User: The target is lactoylglutathione lyase from Alphaproteobacteria: MSIKAIGHVGICVSDMDRSIRFWQDGMGFEVLRQSEFHGRSWRRILELEELDLHTRIIRRDHMTLELLAFDKPGHVGSAERRPMNQLGFTHLAVWVRDIDAVAKRVVEYGGAIVEETRTRFDHPRLKGQWLICTDPDGVRVELVEYPDGEGILEPA
The starting design is a 66-residue minibinder: DMELKVELVHEGKLVKIKVEIDDEAVTVTVLREGKKVTRKVPVKSQAAKELLQGLRKEYGEDLFDP

The predicted pose of the binder on its target:
């Protein structure tokens, strides 16, 4: 098998401290490593002419994320939530036991709730609730709640 | 030509690593439990390959991934 493993998914952030507050303190990820990258080979693979890159490898359960803050050349784009049908990565799904408690934590730790996306369903084969929130930079986090014993997947 | 600084907790201890690679040498500095060890070897050498591979085995196979 030529592919050995999936390593991580990268997320560009505008402010590392703010993102760590959200992802570590709010969402329960653990910081496993922090790094600073400078130099030609990394500039080449990242397609940037200058580079002062700070990263954090964070993990919870089976998910490993890399937060990337580009002190040089600085980030581009805005924290405005991208259209859901814009090509590329769209969201991270998070399975929750108490969606309202998690939503409160999201706001407390610097995220935002997209209340108009709240969806409650009561179908014989599927009951539960979905809600979109965002991290501080507009990255969609889908909160998914199924009643105990009704879920399709269980957290590890 | 390349510089990487890493900080992590390994076996319950804070470890700081600095890796520098240029046209002549690979230089690795590891600070652990107050002890600082530096190794400098020719960049095109078996020693450099073993030094970098050793870091990956000890501290993570993805250590150099941006």
Where do they meet?

Reply: The binder's first strand pairs with target Q34, E36 and H38 through backbone hydrogen bonds. Its C-terminal loop lies against target R33 and a hydrophobic patch formed by F37, W42 and L46. All structures and outcomes here are computed, not measured.

User: The first trial is P66->A, at the binder's C-terminus. How does it compare with the start?

Reply: It probably underperforms. Proline rests against target F37, W42 and L46, while alanine no longer reaches L46. That loss seems to outweigh a new backbone hydrogen bond between binder D1 and target S41.

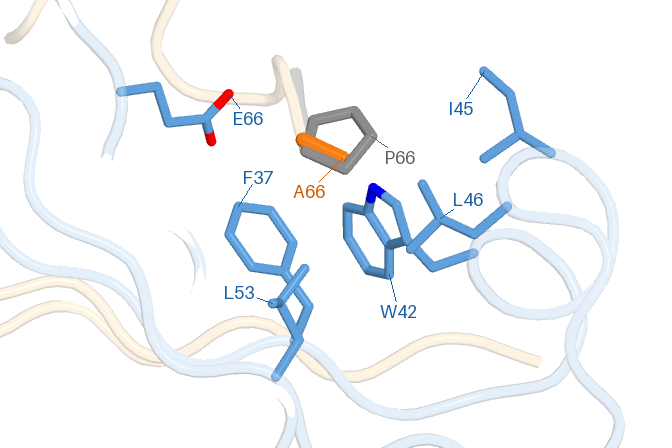
P66->A (old side chain gray, new orange) beside target F37, W42 and L46 (blue). Dashes in these pictures mark polar contacts in a single prediction; the text counts only contacts that most of the models share.

User: How would F64->W, in the same loop, change engagement?

Reply: It weakens predicted engagement. The backbone hydrogen bond to target W42 survives, but phenylalanine's packing against it is lost, suggesting that the larger ring fits poorly.

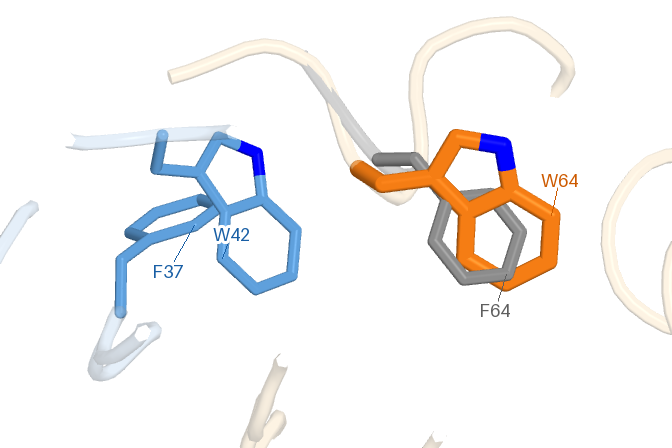
F64->W beside target F37 and W42.

User: Is a variant combining M2->H, V6->H and D65->H tighter or looser?

Reply: Looser, by prediction. On the first strand, H2 and H6 hydrogen-bond to target S41 and S35 respectively, while loop position 65 remains peripheral. However, position 2 leaves target W42, and hydrogen bonds to target R40 and Q34 disappear. No single mutation can be blamed.

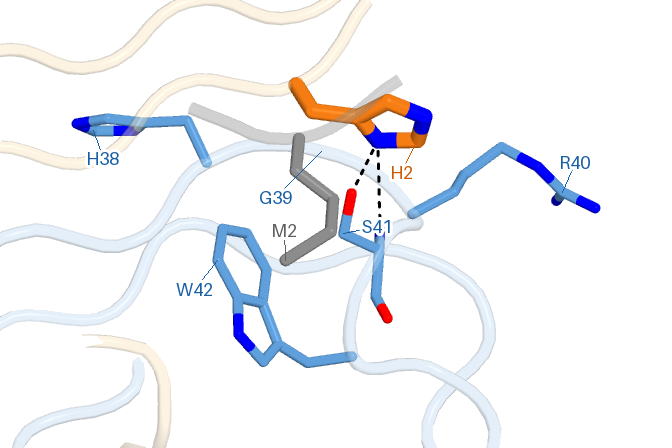
M2->H beside target S41 and W42.

User: Tighter or looser after E7->R?

Reply: Neither, in the model, so the start remains the working design. Arginine loses a hydrogen bond to target Q34 but keeps the strand pairing and packing there, which may matter more.

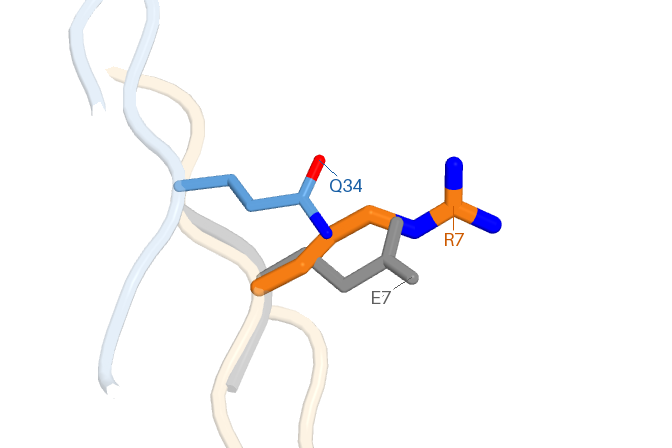
E7->R beside target Q34.

User: How does F64->K compare with the working design?

Reply: It probably underperforms by a wide margin. The variant cannot be placed reliably, so its contacts are unknown. A charged lysine is plausibly a poor substitute for an aromatic ring against target W42.

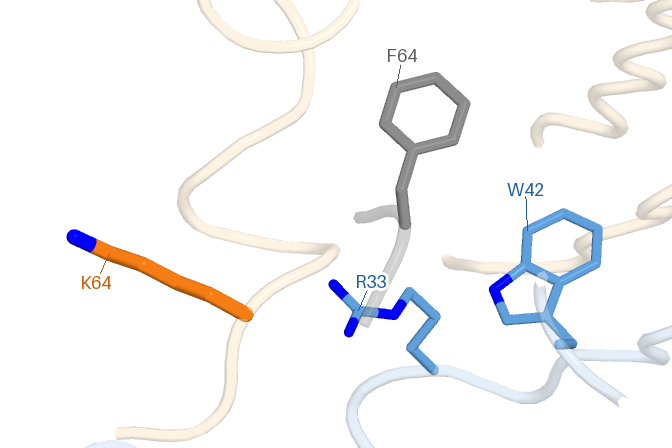
F64->K laid onto the earlier pose, near target R33 and W42.

User: What would M2->L do to engagement?

Reply: It is expected to weaken it. Leucine still touches target W42 but loses S41, perhaps because its branched side chain adapts less readily than methionine.

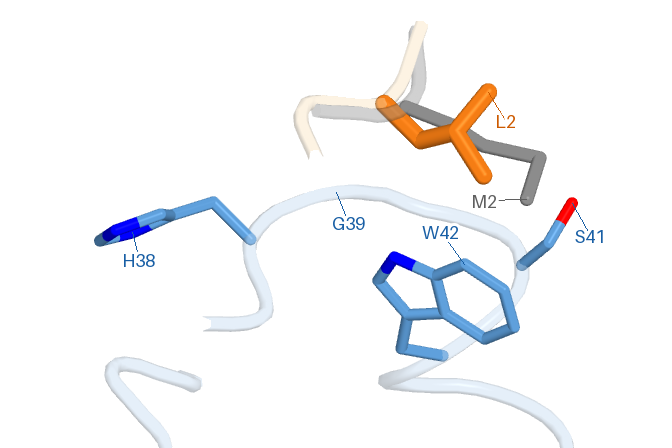
M2->L beside target S41 and W42.

User: Is M2->L together with V37->T and P66->V tighter or looser?

Reply: Neither; predicted affinity is about level, and the mutations are not kept. L2 now touches both target S41 and W42. V66 covers proline's patch and adds a backbone hydrogen bond to target H8, while binder position 37, on the fourth strand, has no lasting contact. Gains at target S41 and H38 may offset contacts that binder L4 and F64 lose with W42.

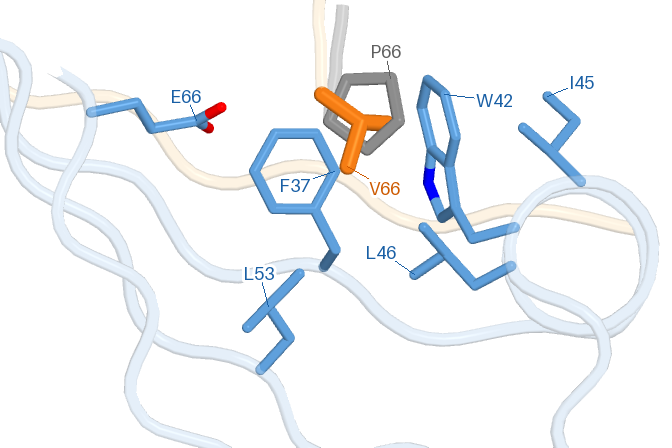
P66->V beside target F37, W42 and L46.

User: Tighter or looser after E7->Q, D62->G and P66->V?

Reply: Tighter, as modelled, and this becomes the working design. Q7 stays paired with target Q34, minus one hydrogen bond. In the loop, G62 gives up the salt bridge to target R33 but keeps its backbone bond, and V66 preserves the hydrophobic packing. Binder D1 gains hydrogen bonds to target S41, and E3 gains one to target W42 as F64 loses its own. The backbone may settle more favorably, but the credit belongs to the set.

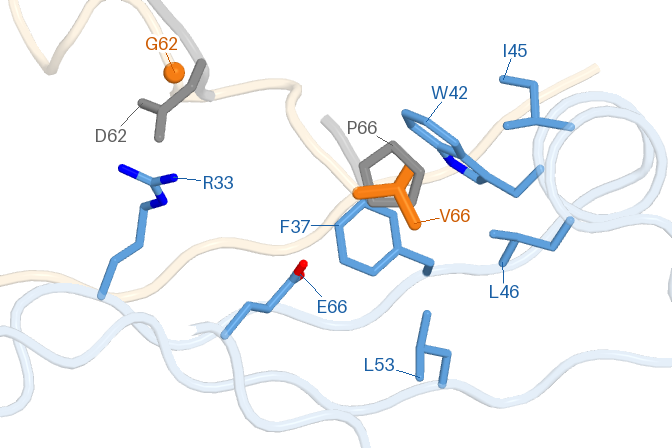
P66->V and D62->G near target R33, F37, W42 and L46.

User: How does V6->S, on the first strand, measure up?

Reply: It probably falls short of the working design. Serine still touches target R33 and adds a hydrogen bond to S35, but binder L4 loses target W42. Valine's stronger preference for strands may help hold this segment in place.

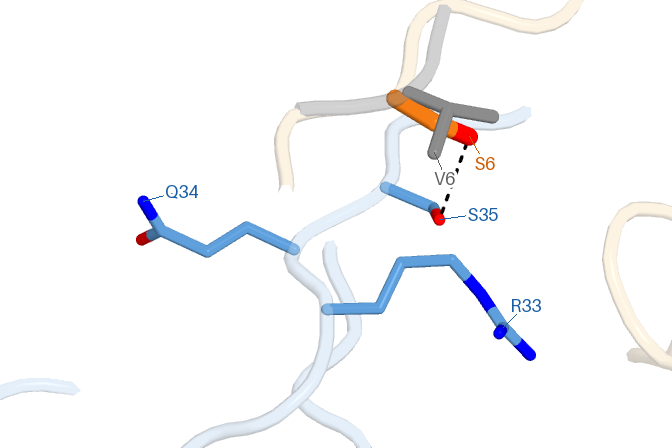
V6->S beside target R33, Q34 and S35.

User: How would E3->R, V6->F and D65->A change engagement?

Reply: They weaken it in the prediction. R3 keeps glutamate's contacts, F6 extends to target S35, and binder L63 meets target R33. Yet A65 only grazes target H8, where aspartate packed, and binder L4 loses target W42. Those losses may outweigh the gains.

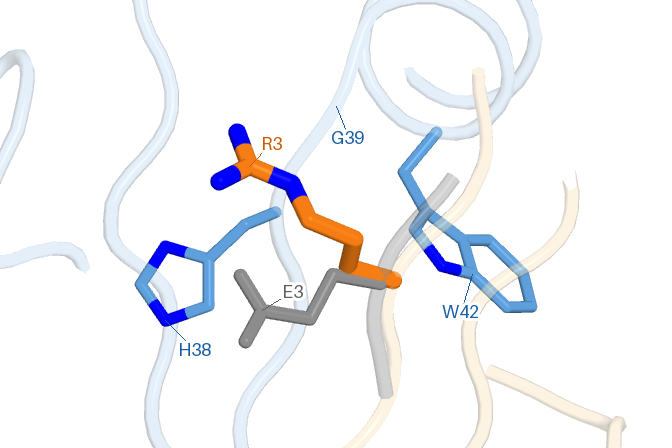
E3->R beside target H38, G39 and W42.

User: Is the variant with D1->K, E3->M and F64->Y tighter or looser?

Reply: It is predicted to be looser. At the N-terminus, K1 loses the hydrogen bonds to target R40, and M3 loses the one to target W42. Y64 merely brushes target F37. A new salt bridge from binder E61 to target K4 apparently cannot compensate.

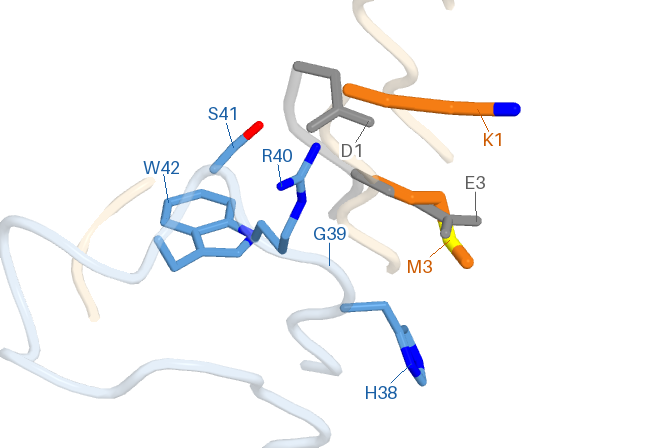
E3->M and D1->K near target H38, R40, S41 and W42.

User: Tighter or looser after V43->A?

Reply: Neither, really, by prediction. This binder loop position makes no steady target contact with either side chain, and valine stays.

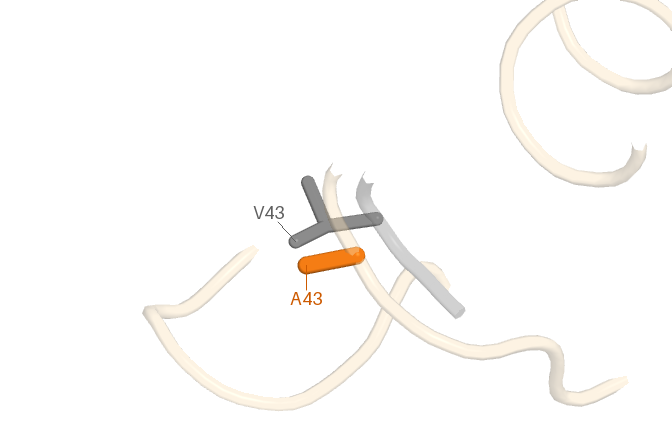
V43->A, with no target residue close enough to draw.

User: How does V66->W compare with the working design?

Reply: It probably does worse. Tryptophan keeps target F37, W42 and L46 and adds I45, so the contacts alone do not explain the result. Its bulk may be awkward to accommodate.

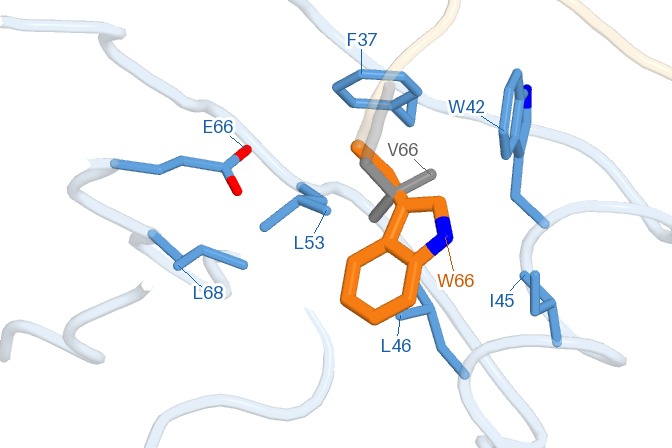
V66->W beside target F37, W42, I45 and L46.

User: What does L4->D do to engagement?

Reply: It greatly weakens predicted engagement. Leucine projects from the first strand onto target F37 and W42. Aspartate trades both for a hydrogen bond to target S41, while binder D1 and E3 each lose a hydrogen bond. Burying a charge against aromatic rings is likely costly.

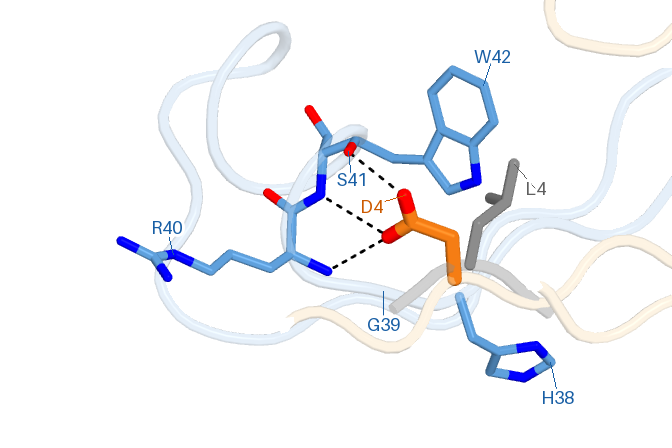
L4->D near target S41 and W42, with the old binder laid onto the new pose.

User: Is the E3->F variant tighter or looser?

Reply: Looser, in the model. Position 3 keeps its contacts with target H38 and W42, and binder K5 gains a salt bridge to target E36. Neighboring L4 loses target W42, however, so the cost may be indirect.

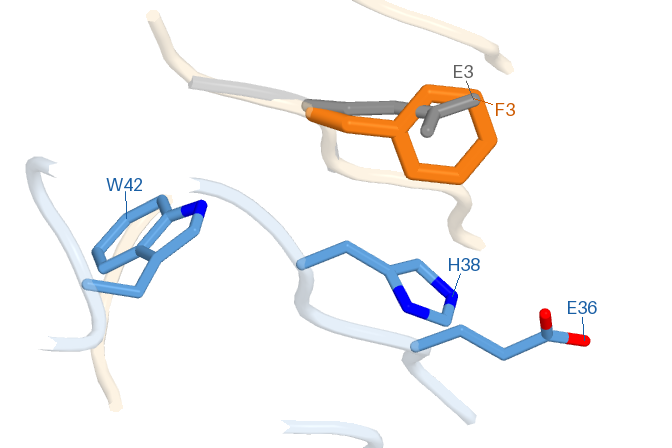
E3->F beside target E36, H38 and W42.

User: Tighter or looser after M2->E, L4->M and V6->K?

Reply: Far looser, as computed. E2 leaves target W42 and hydrogen-bonds to S41, while D1 loses bonds to target R40 and S41. M4 retains leucine's partners. K6 bonds to target S35 but brings positive charge close to R33. Repulsion is a plausible contributor, though this trial does not isolate it.

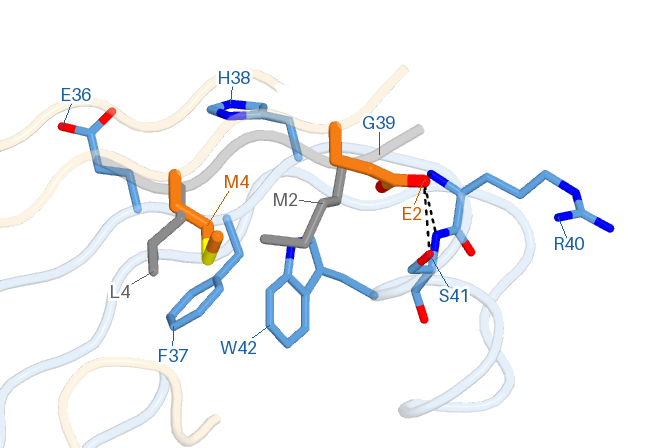
M2->E and L4->M near target F37, G39, S41 and W42.

User: How does D65->Y fare against the working design?

Reply: It probably underperforms. Aspartate sits against target H8, whereas tyrosine only skims H8, F37 and E66. Binder L4 also loses target W42, suggesting that a large ring in this loop disturbs nearby packing.

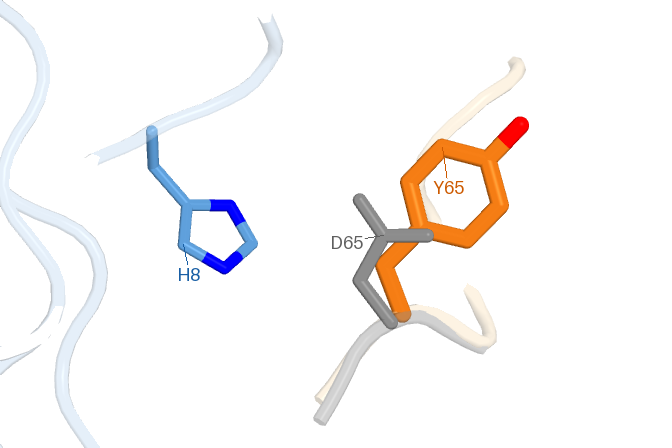
D65->Y beside target H8.

User: How would M2->D change engagement?

Reply: It strengthens predicted engagement and joins the working design. Methionine here packs only against target W42. Aspartate keeps that contact, adds target G39 and S41, and hydrogen-bonds to the R40 and S41 backbones and the S41 side chain. Binder D1 gives up several bonds there, while F64 regains its backbone bond to target W42. A short carboxylate suits the exposed amides at the start of a helix, so it may act as a cap.

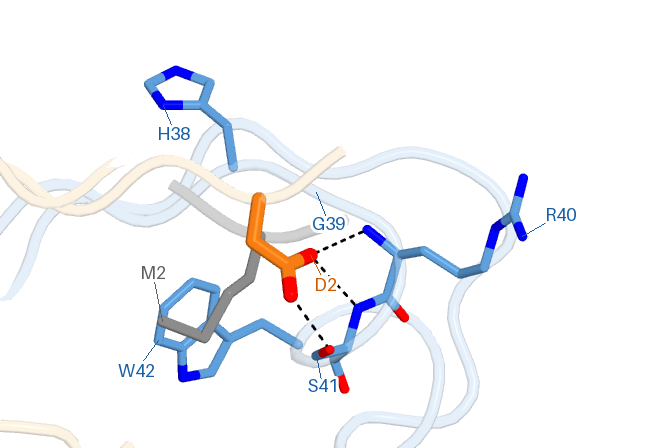
M2->D beside target G39, R40, S41 and W42.

User: Is the E58->K variant tighter or looser?

Reply: Neither; expected affinity is about the same, and glutamate stays. Neither residue makes lasting target contact from the binder's helix, which may explain why reversing the charge matters little.

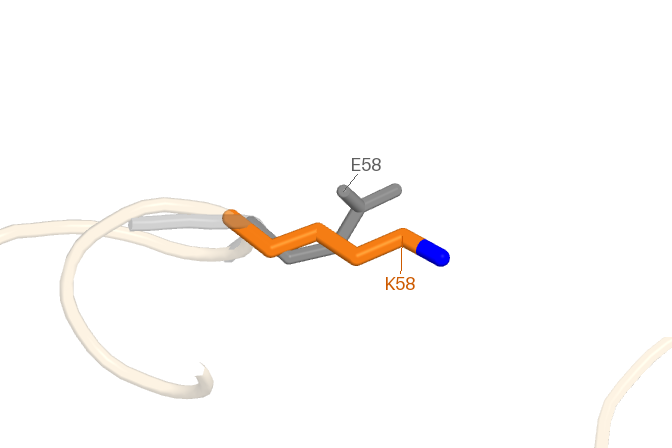
E58->K, with no target residue close enough to draw.

User: Which design comes out best overall?

Reply: The one carrying M2->D, E7->Q, D62->G and P66->V: DDELKVQLVHEGKLVKIKVEIDDEAVTVTVLREGKKVTRKVPVKSQAAKELLQGLRKEYGEGLFDV
It is predicted to bind far better than the start, with a confidently modelled interface.

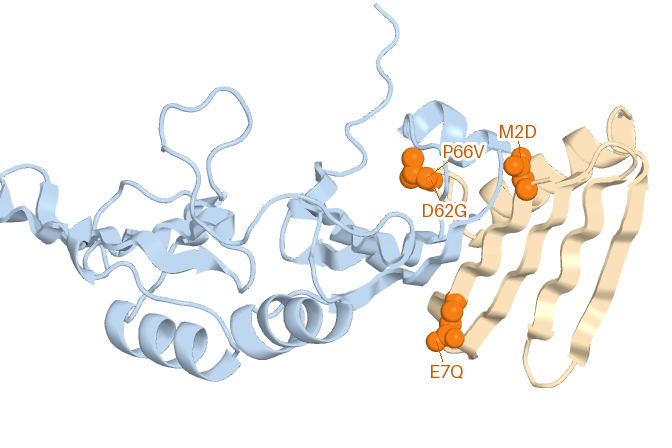
The final complex, with the target pale blue, the binder pale orange and side chains changed from the start as orange spheres.

User: What does this target want from a binder?

Reply: The predictions favor a strand paired along target Q34, E36 and H38, with a loop helping to cover the adjacent hydrophobic patch. Binder position 2 does best as aspartate, bonding to target R40 and S41. Position 4 favors a hydrophobic side chain such as leucine against target F37 and W42, and position 66 a medium-sized nonpolar one that also reaches L46. Binder V6 and L8 rest on target R33, and E3, F64 and D65 are worth retaining. Positions 7, 43 and 58 tolerate the changes tried, and the salt bridge from 62 appears dispensable.

The predictions argue most strongly against aspartate at binder position 4 and lysine at 64, and more tentatively against positive charge at 6. They also disfavor tryptophan at 64 or 66 and alanine at 66. An extra contact is no guarantee of improvement, particularly when binder L4 loses its hold on target W42.